The starting design is an 83-residue helical minibinder, and it has no confidently predicted position on its target, the PurS subunit of phosphoribosylformylglycinamidine synthase from Actinomycetota. All structures and binding changes described here are computed predictions, not measurements.

Target sequence: MERVIVDVMLKSEILDPQGRAIAGTLNRLGHDQIANVRQGKRFEIEVSGEVTDEVLDQIEELAKTVLSNPVIETYAIYLDEQEAQ

Starting binder sequence: SSDARRAELEAQYDKELAAFDAETERRLPESLAKYYKAQGVDPDNPGVEGMKIMNQIKSMVELKLTKEHKEFEAKWKKIFDAQ

Co-folded model of the target and the binder:
């Protein structure tokens, strides 16, 4: 089964409260060199059958309209083939 | 002298920034839940249209919090610049 990956991140100018909270926690734990943390979402989309150009177009439309919000977020799509153990 | 005053201002800034960050961490999920409920969206089962509504709400809330953060930083920039 093939997978298509959609990574979604907030644009750099958008506040990430959870990332800031994580950075604060790391500083309290003694990791003072950590200046900032930003988190994102990773969607791993399993495709039954072949990942055709038509399937990729459908996934990109989902990435634009459902999985991300282009006002505050960016996305990246790539094919993820499982590595050998 | 000015070193002690600068250190005092920096300490106050750090304290207010920490309070701002804690408040925004608490407010984000509460604001999202409030607006999801107001729009009749179940975030555990939204469907495609519900996901679009949730994304619009997320952008509205995030842009508001981002603006508040910029205003907080602008306030402190003026304080530091007035040294």
């Amino acid at each position: 089964m093939e997978r298509v990956i959609v990574d979604v991140m907030l644009k750099s100018e958008i506040l990430d409260p959870q990332g800031r909270a994580i950075a604060g926690t790391l500083n309290r734990l003694g990791h003072d060199q950590i200046a900032n943390v930003r988190q994102g979402k990773r969607f791993e989309i399993e495709v039954s059958g072949e990942v055709t150009d038509e399937v990729l177009d459908q996934i990109e439309e989902l990435a634009k309209t459902v999985l991300s919000n282009p006002v505050i977020e960016t996305y990246a799509i790539y094919l993820d083939e499982q590595e050998a153990q | 002298s000015s070193d002690a005053r600068r250190a005092e201002l920096e300490a106050q800034y750090d304290k207010e920034l920490a309070a701002f960050d804690a408040e925004t961490e608490r407010r984000l999920p509460e604001s999202l839940a409030k607006y999801y409920k107001a729009q009749g969206v179940d975030p555990d089962n939204p469907g495609v249209e519900g996901m679009k509504i949730m994304n619009q709400i997320k952008s509205m809330v995030e842009l508001k919090l981002t603006k508040e953060h910029k205003e907080f930083e602008a306030k402190w920039k003026k304080i530091f610049d007035a040294q």

Each round alters the reference, meaning the best design so far, and is compared with it. Swapped residues always belong to the binder.

Round 1 changes aspartate 21 to glutamate in the first helix. The short version is likely worse binding. The swap keeps the negative charge and adds one methylene group, but neither design has a reliable pose from which to explain the loss. Asp21 stays.

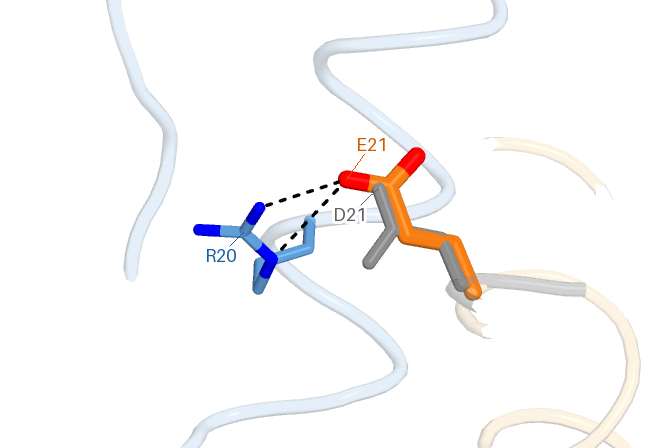
Aspartate 21 to glutamate near target Arg20, with the old side chain in gray, the new one in orange and target residues in blue. Dashes in these pictures mark polar contacts in a single prediction; the text follows the consensus of the predictions, so the two can differ.

Round 2 pairs leucine 63 to histidine with histidine 69 to glutamate, both in the second helix. In the prediction, the pair appears to compromise binding. One swap makes a hydrophobic position polar and the other adds negative charge. The binder's placement remains uncertain, neither swap can be singled out, and both are dropped.

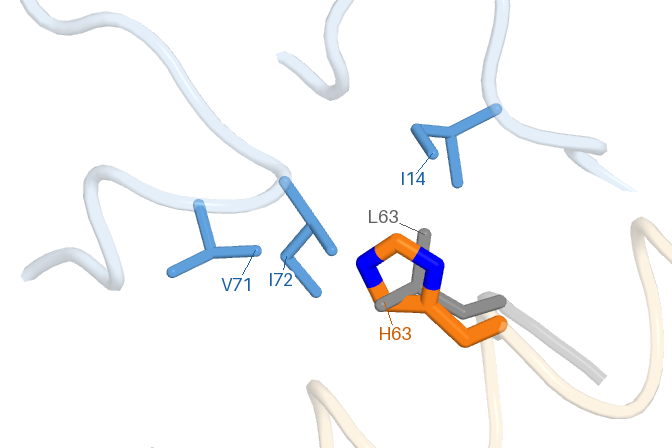
Leucine 63 to histidine, with target Ile14, Val71 and Ile72.

Round 3 changes glutamate 62 to aspartate in the second helix, and the binder's predicted affinity slips. The carboxylate now has a shorter reach, although there are no dependable contacts to show why that matters. The reference is unchanged.

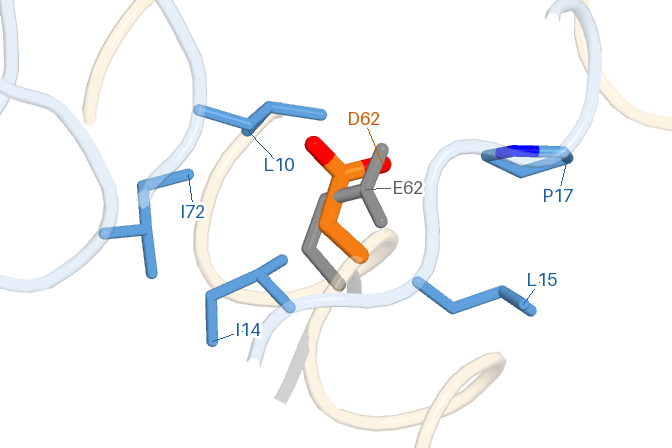
Glutamate 62 to aspartate, with target Leu10, Ile14, Leu15, Pro17 and Ile72.

Round 4 changes threonine 24 to leucine in the first helix. After this swap, computed affinity for the target is lower. The larger, more hydrophobic side chain does not settle the binder into a defined position, so the cause is unclear. Thr24 is retained.

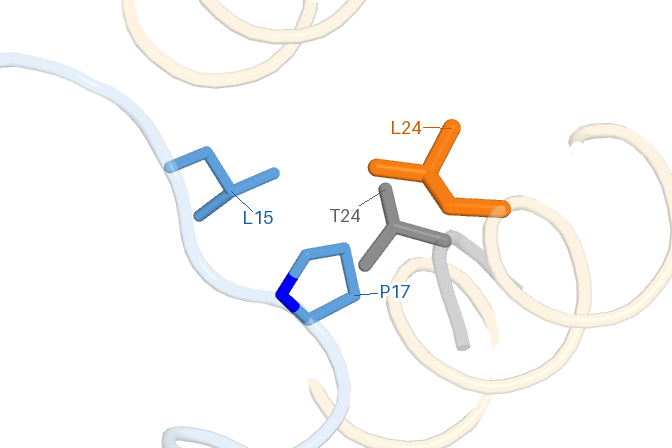
Threonine 24 to leucine, beside target Leu15 and Pro17.

Round 5 combines asparagine 55 to glutamine with threonine 66 to tryptophan in the second helix. According to the model, the combination probably lowers affinity. Both side chains grow, but with the pose still unresolved the loss cannot be traced to either. Neither is kept.

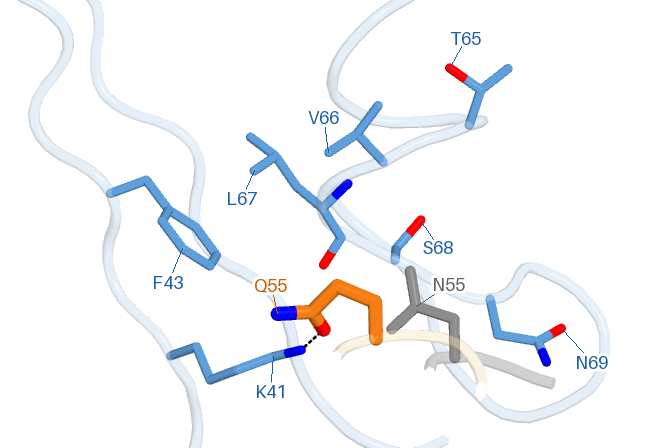
Asparagine 55 to glutamine, with target Lys41, Phe43 and the stretch from Thr65 to Asn69.

Round 6 changes serine 59 to tyrosine in the second helix. Modelling suggests poorer binding to the target. An aromatic ring needs much more room than serine does, though no trustworthy pose is available to show crowding. The starting design remains the reference.

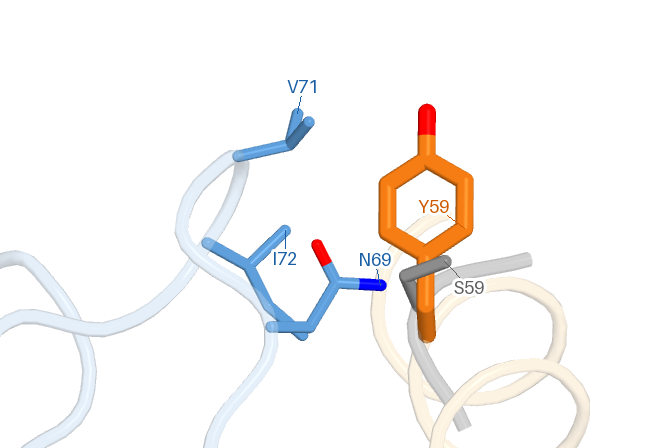
Serine 59 to tyrosine, with target Asn69, Val71 and Ile72.

Round 7 changes serine 59 to alanine. In short, the prediction is better binding. The binder now adopts a confident pose, with Ala59 resting against target loop residues Asn69 and Ile72. Alanine favors a helix and has no hydroxyl to bury beside the isoleucine, and either property could account for the gain. This variant becomes the reference.

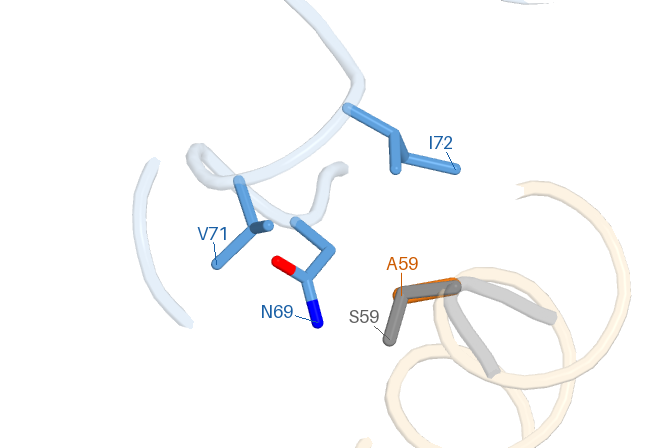
Serine 59 to alanine, with target Asn69, Val71 and Ile72.

Round 8 changes glutamate 25 to leucine in the first helix, which appears to compromise modelled binding. Glu25 lies against target Ala21, whereas Leu25 meets Pro17 on the same target helix. Elsewhere, binder Thr24 leaves target Leu15, binder Lys52 leaves target Thr65, and binder Asn55 loses its hydrogen bond to the backbone of target Val66. Losses on both helices suggest that the whole binder shifts. Glu25 stays.

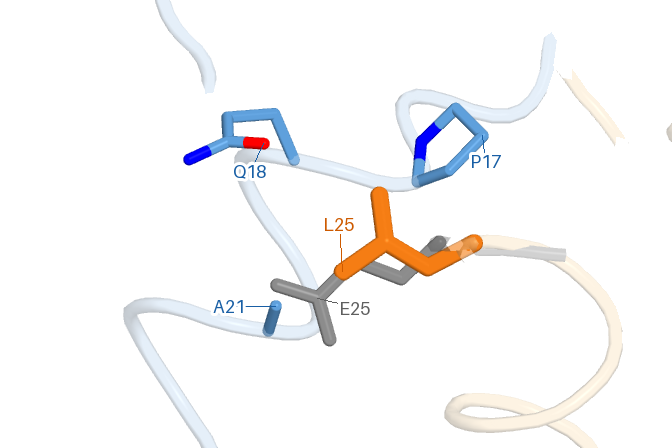
Glutamate 25 to leucine, with target Pro17, Gln18 and Ala21.

Round 9 changes glutamate 62 to leucine. With this swap, predicted affinity climbs sharply. Glu62 sits against target Ile14 and Ile72, while Leu62 nestles among target Leu10, Ile14 and Pro17. This nonpolar patch offers a carboxylate little compensation for shedding water, so leucine plausibly removes a penalty while adding hydrophobic packing. Binder Val48 also gains contact with target Val66, although binder Thr66 loses contact with target Ile14. Leu62 joins Ala59 in the reference.

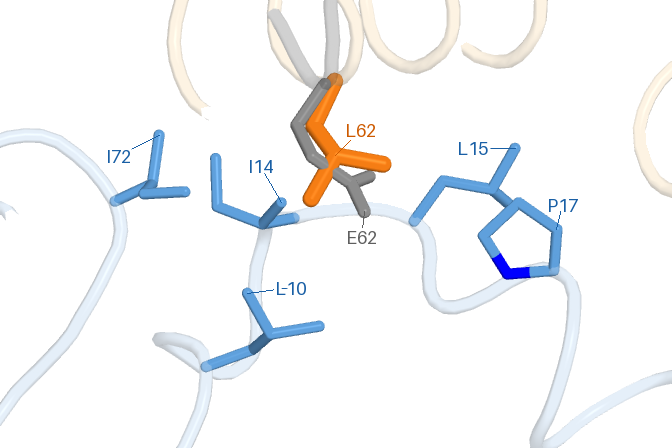
Glutamate 62 to leucine, with target Leu10, Ile14, Leu15, Pro17 and Ile72.

Round 10 changes threonine 66 to valine, after which computed affinity is much lower. Thr66 forms a hydrogen bond to the backbone of target Leu15, in a loop. Valine has nearly the same shape but no hydroxyl, and it touches target Ile14 instead. Binder Leu65 picks up target Leu15 and Pro17, while binder Thr24 loses target Leu15. The added packing apparently cannot replace the hydrogen bond, and Thr66 is kept.

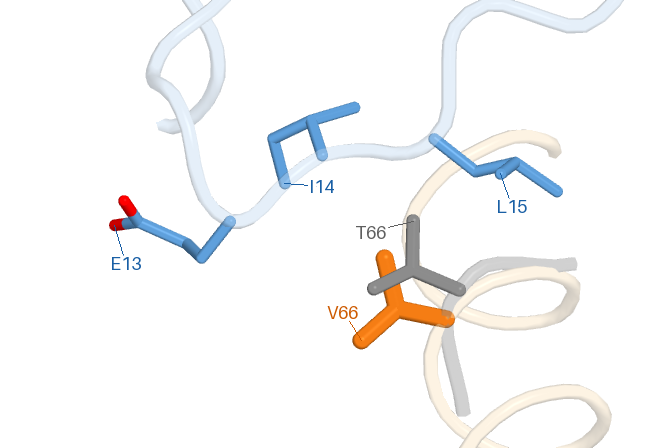
Threonine 66 to valine, beside target Glu13, Ile14 and Leu15.

Round 11 changes leucine 62 to valine. Per the model, this probably lowers affinity by a large margin. Val62 meets only target Ile72, giving up Leu10, Ile14 and Pro17, and binder Thr24 and Val48 separate from target Leu15 and Val66, respectively. Hydrophobic character alone seems insufficient here without the reach of leucine. The reference keeps Leu62.

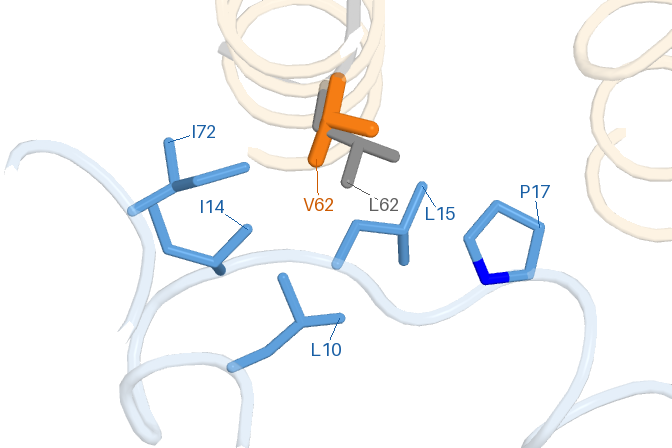
Leucine 62 to valine, with target Leu10, Ile14, Leu15, Pro17 and Ile72.

Round 12 changes glutamate 25 to arginine. The calculation suggests poorer binding. Arg25 still touches target Ala21, but binder Asp21, Thr24 and Val48 lose their respective packing against target Arg20, Leu15 and Val66. Since leucine also fares worse here, the negative charge of glutamate may suit the neighborhood of target Arg20, although no salt bridge between them is seen. The swap is dropped.

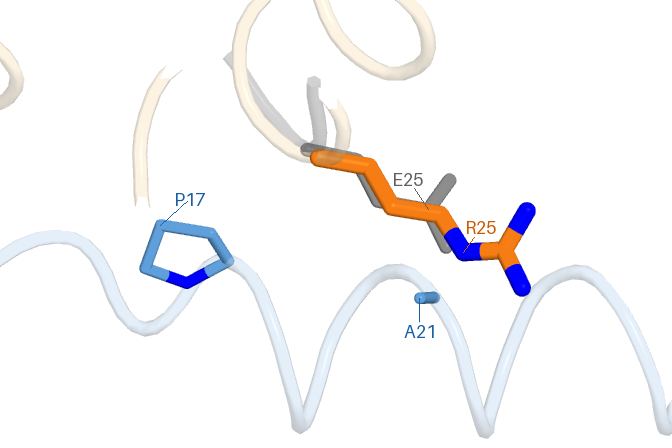
Glutamate 25 to arginine, with target Pro17 and Ala21.

Round 13 changes alanine 59 to tyrosine. The short version is that much worse binding is expected. Tyr59 keeps the contacts with target Asn69 and Ile72 and adds Val71, and binder Asn55 gains a hydrogen bond to the backbone of target Ser68. These contacts do not explain the drop. Tyrosine ranks below both serine and alanine, however, which suggests that this loop leaves little room for a ring. Ala59 stays.

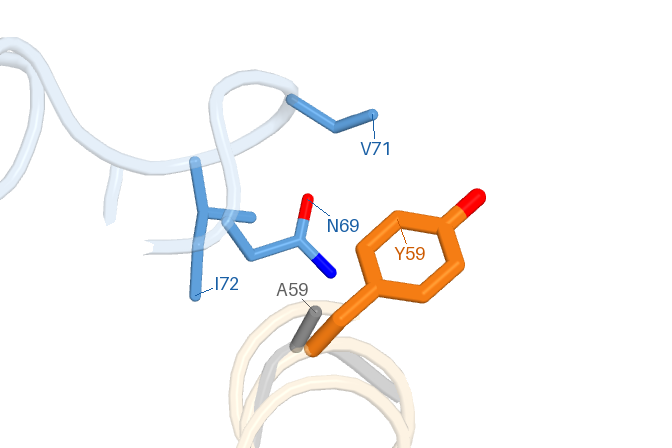
Alanine 59 to tyrosine, with target Asn69, Val71 and Ile72.

Round 14 combines leucine 17 to proline in the first helix with histidine 69 to glutamate in the second. Together they appear to compromise predicted binding severely. Binder Leu17 only grazes target Arg20, and the proline makes no lasting contact. Glu69 lies against target Leu15, as His69 does, and adds a salt bridge to target Arg20. Binder Thr24 and Val48 lose target Leu15 and Val66. Proline may disrupt the helix, but Glu69 also features in the unfavorable pair of round 2, so neither swap takes the blame alone. Both are discarded.

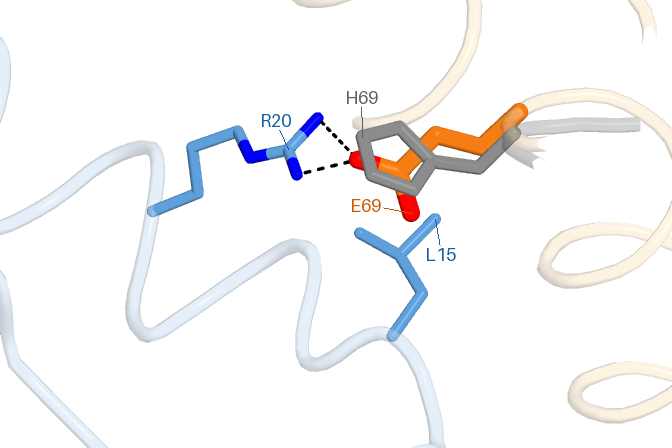
Histidine 69 to glutamate, with target Leu15 and Arg20.

Round 15 changes glutamine 39 to asparagine in the first helix, and modelled affinity is essentially preserved. Neither amide makes sustained contact with the target, which probably explains why length matters little. The reference retains Gln39.

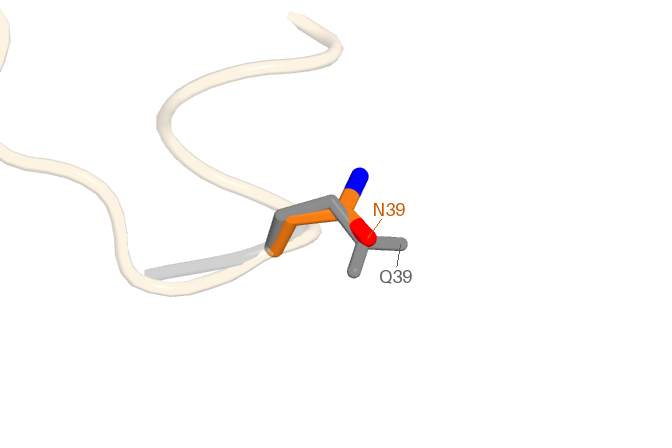
Glutamine 39 to asparagine, with no target residue near enough to be drawn.

Round 16 pairs leucine 28 to tyrosine with proline 29 to glutamate in the first helix. After these swaps, predicted affinity is higher. Leu28 touches target Pro17, while the larger Tyr28 covers both Pro17 and Gln18. Pro29 has no consistent partner, whereas Glu29 forms a hydrogen bond to target Gln18. Binder Glu25 also reaches target Pro17, and binder Thr24 loses target Leu15. Broader packing, the new bond and a more regular helix without proline could all contribute, and their shares cannot be separated. Both swaps enter the reference.

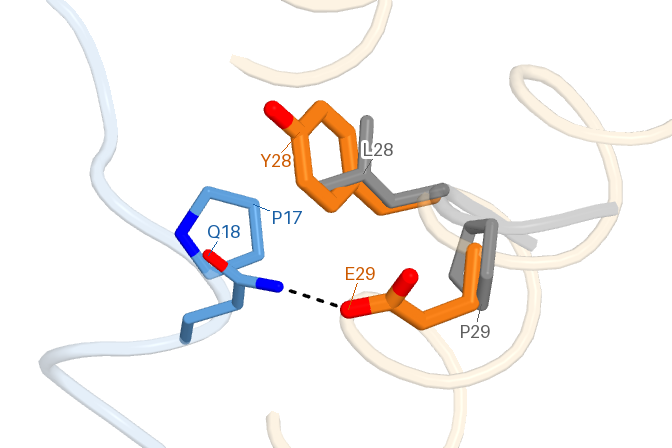
Leucine 28 to tyrosine and proline 29 to glutamate, with target Pro17 and Gln18.

Round 17 changes lysine 52 to threonine in the second helix. Modelling suggests roughly unchanged binding. Lys52 leans on target Val66, whereas Thr52 forms a hydrogen bond to the backbone of target Thr65. One interaction seems to offset the other, and the reference keeps Lys52.

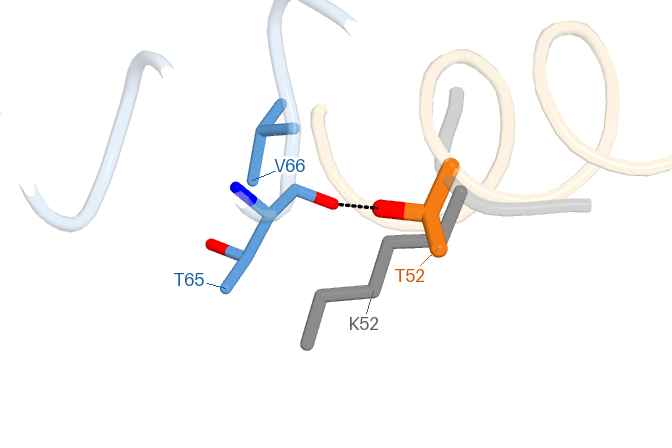
Lysine 52 to threonine, beside target Thr65 and Val66.

The best design overall is the one from round 16, which carries leucine 28 to tyrosine, proline 29 to glutamate, serine 59 to alanine and glutamate 62 to leucine. Its predicted binding is far better than that of the start, and its interface is modelled with confidence.

Final binder sequence: SSDARRAELEAQYDKELAAFDAETERRYEESLAKYYKAQGVDPDNPGVEGMKIMNQIKAMVLLKLTKEHKEFEAKWKKIFDAQ

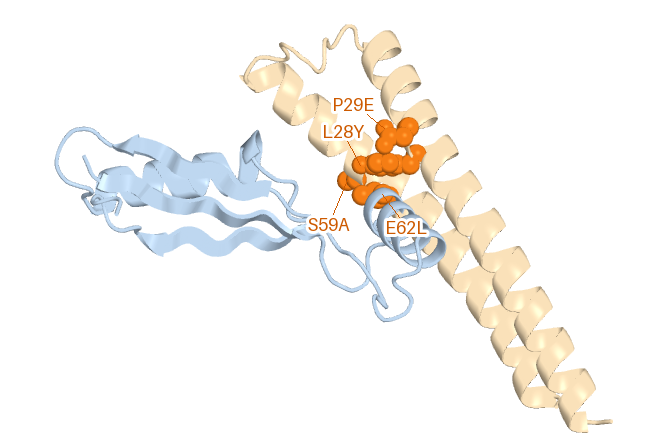
The whole final complex, with the target in pale blue, the binder in pale orange and the side chains that differ from the start as orange spheres.

The predictions favor a binder whose second helix fits closely against the target's nonpolar patch and neighboring loops. Binder position 62 calls for a hydrophobic side chain with the reach of leucine, to meet target Leu10, Ile14 and Pro17. Position 59 does best with a small alanine against target Ile72, and position 66 with a threonine that can hydrogen bond to the backbone of target Leu15. On the first helix, the favored arrangement is aspartate at 21, forming a salt bridge with target Arg20, glutamate at 25 against target Pro17 and Ala21, and the Tyr28 and Glu29 pair over target Pro17 and Gln18.

Other contacts complete the modelled interface, although their individual worth is less clear. Binder Val48, Met51 and Lys52 gather around target Val66, and binder Asn55 forms hydrogen bonds with target Val66 and Asn69. Binder Thr24, Leu63 and His69 rest on target Pro17, Ile72 and Leu15, respectively. Binder Lys58 makes a salt bridge with target Glu73, despite lying near the like charge of target Lys41.

The predictions tolerate asparagine at binder position 39 and threonine at 52. They disfavor an acidic or shorter side chain at 62, a bulky ring at 59, loss of the hydroxyl at 66, glutamate at 21, leucine at 24, and leucine or arginine at 25. Proline within the first helix is also suspect, though it is tested only in paired swaps. Across the series, a side chain of suitable size and polarity is a better guide to predicted binding than added contacts alone.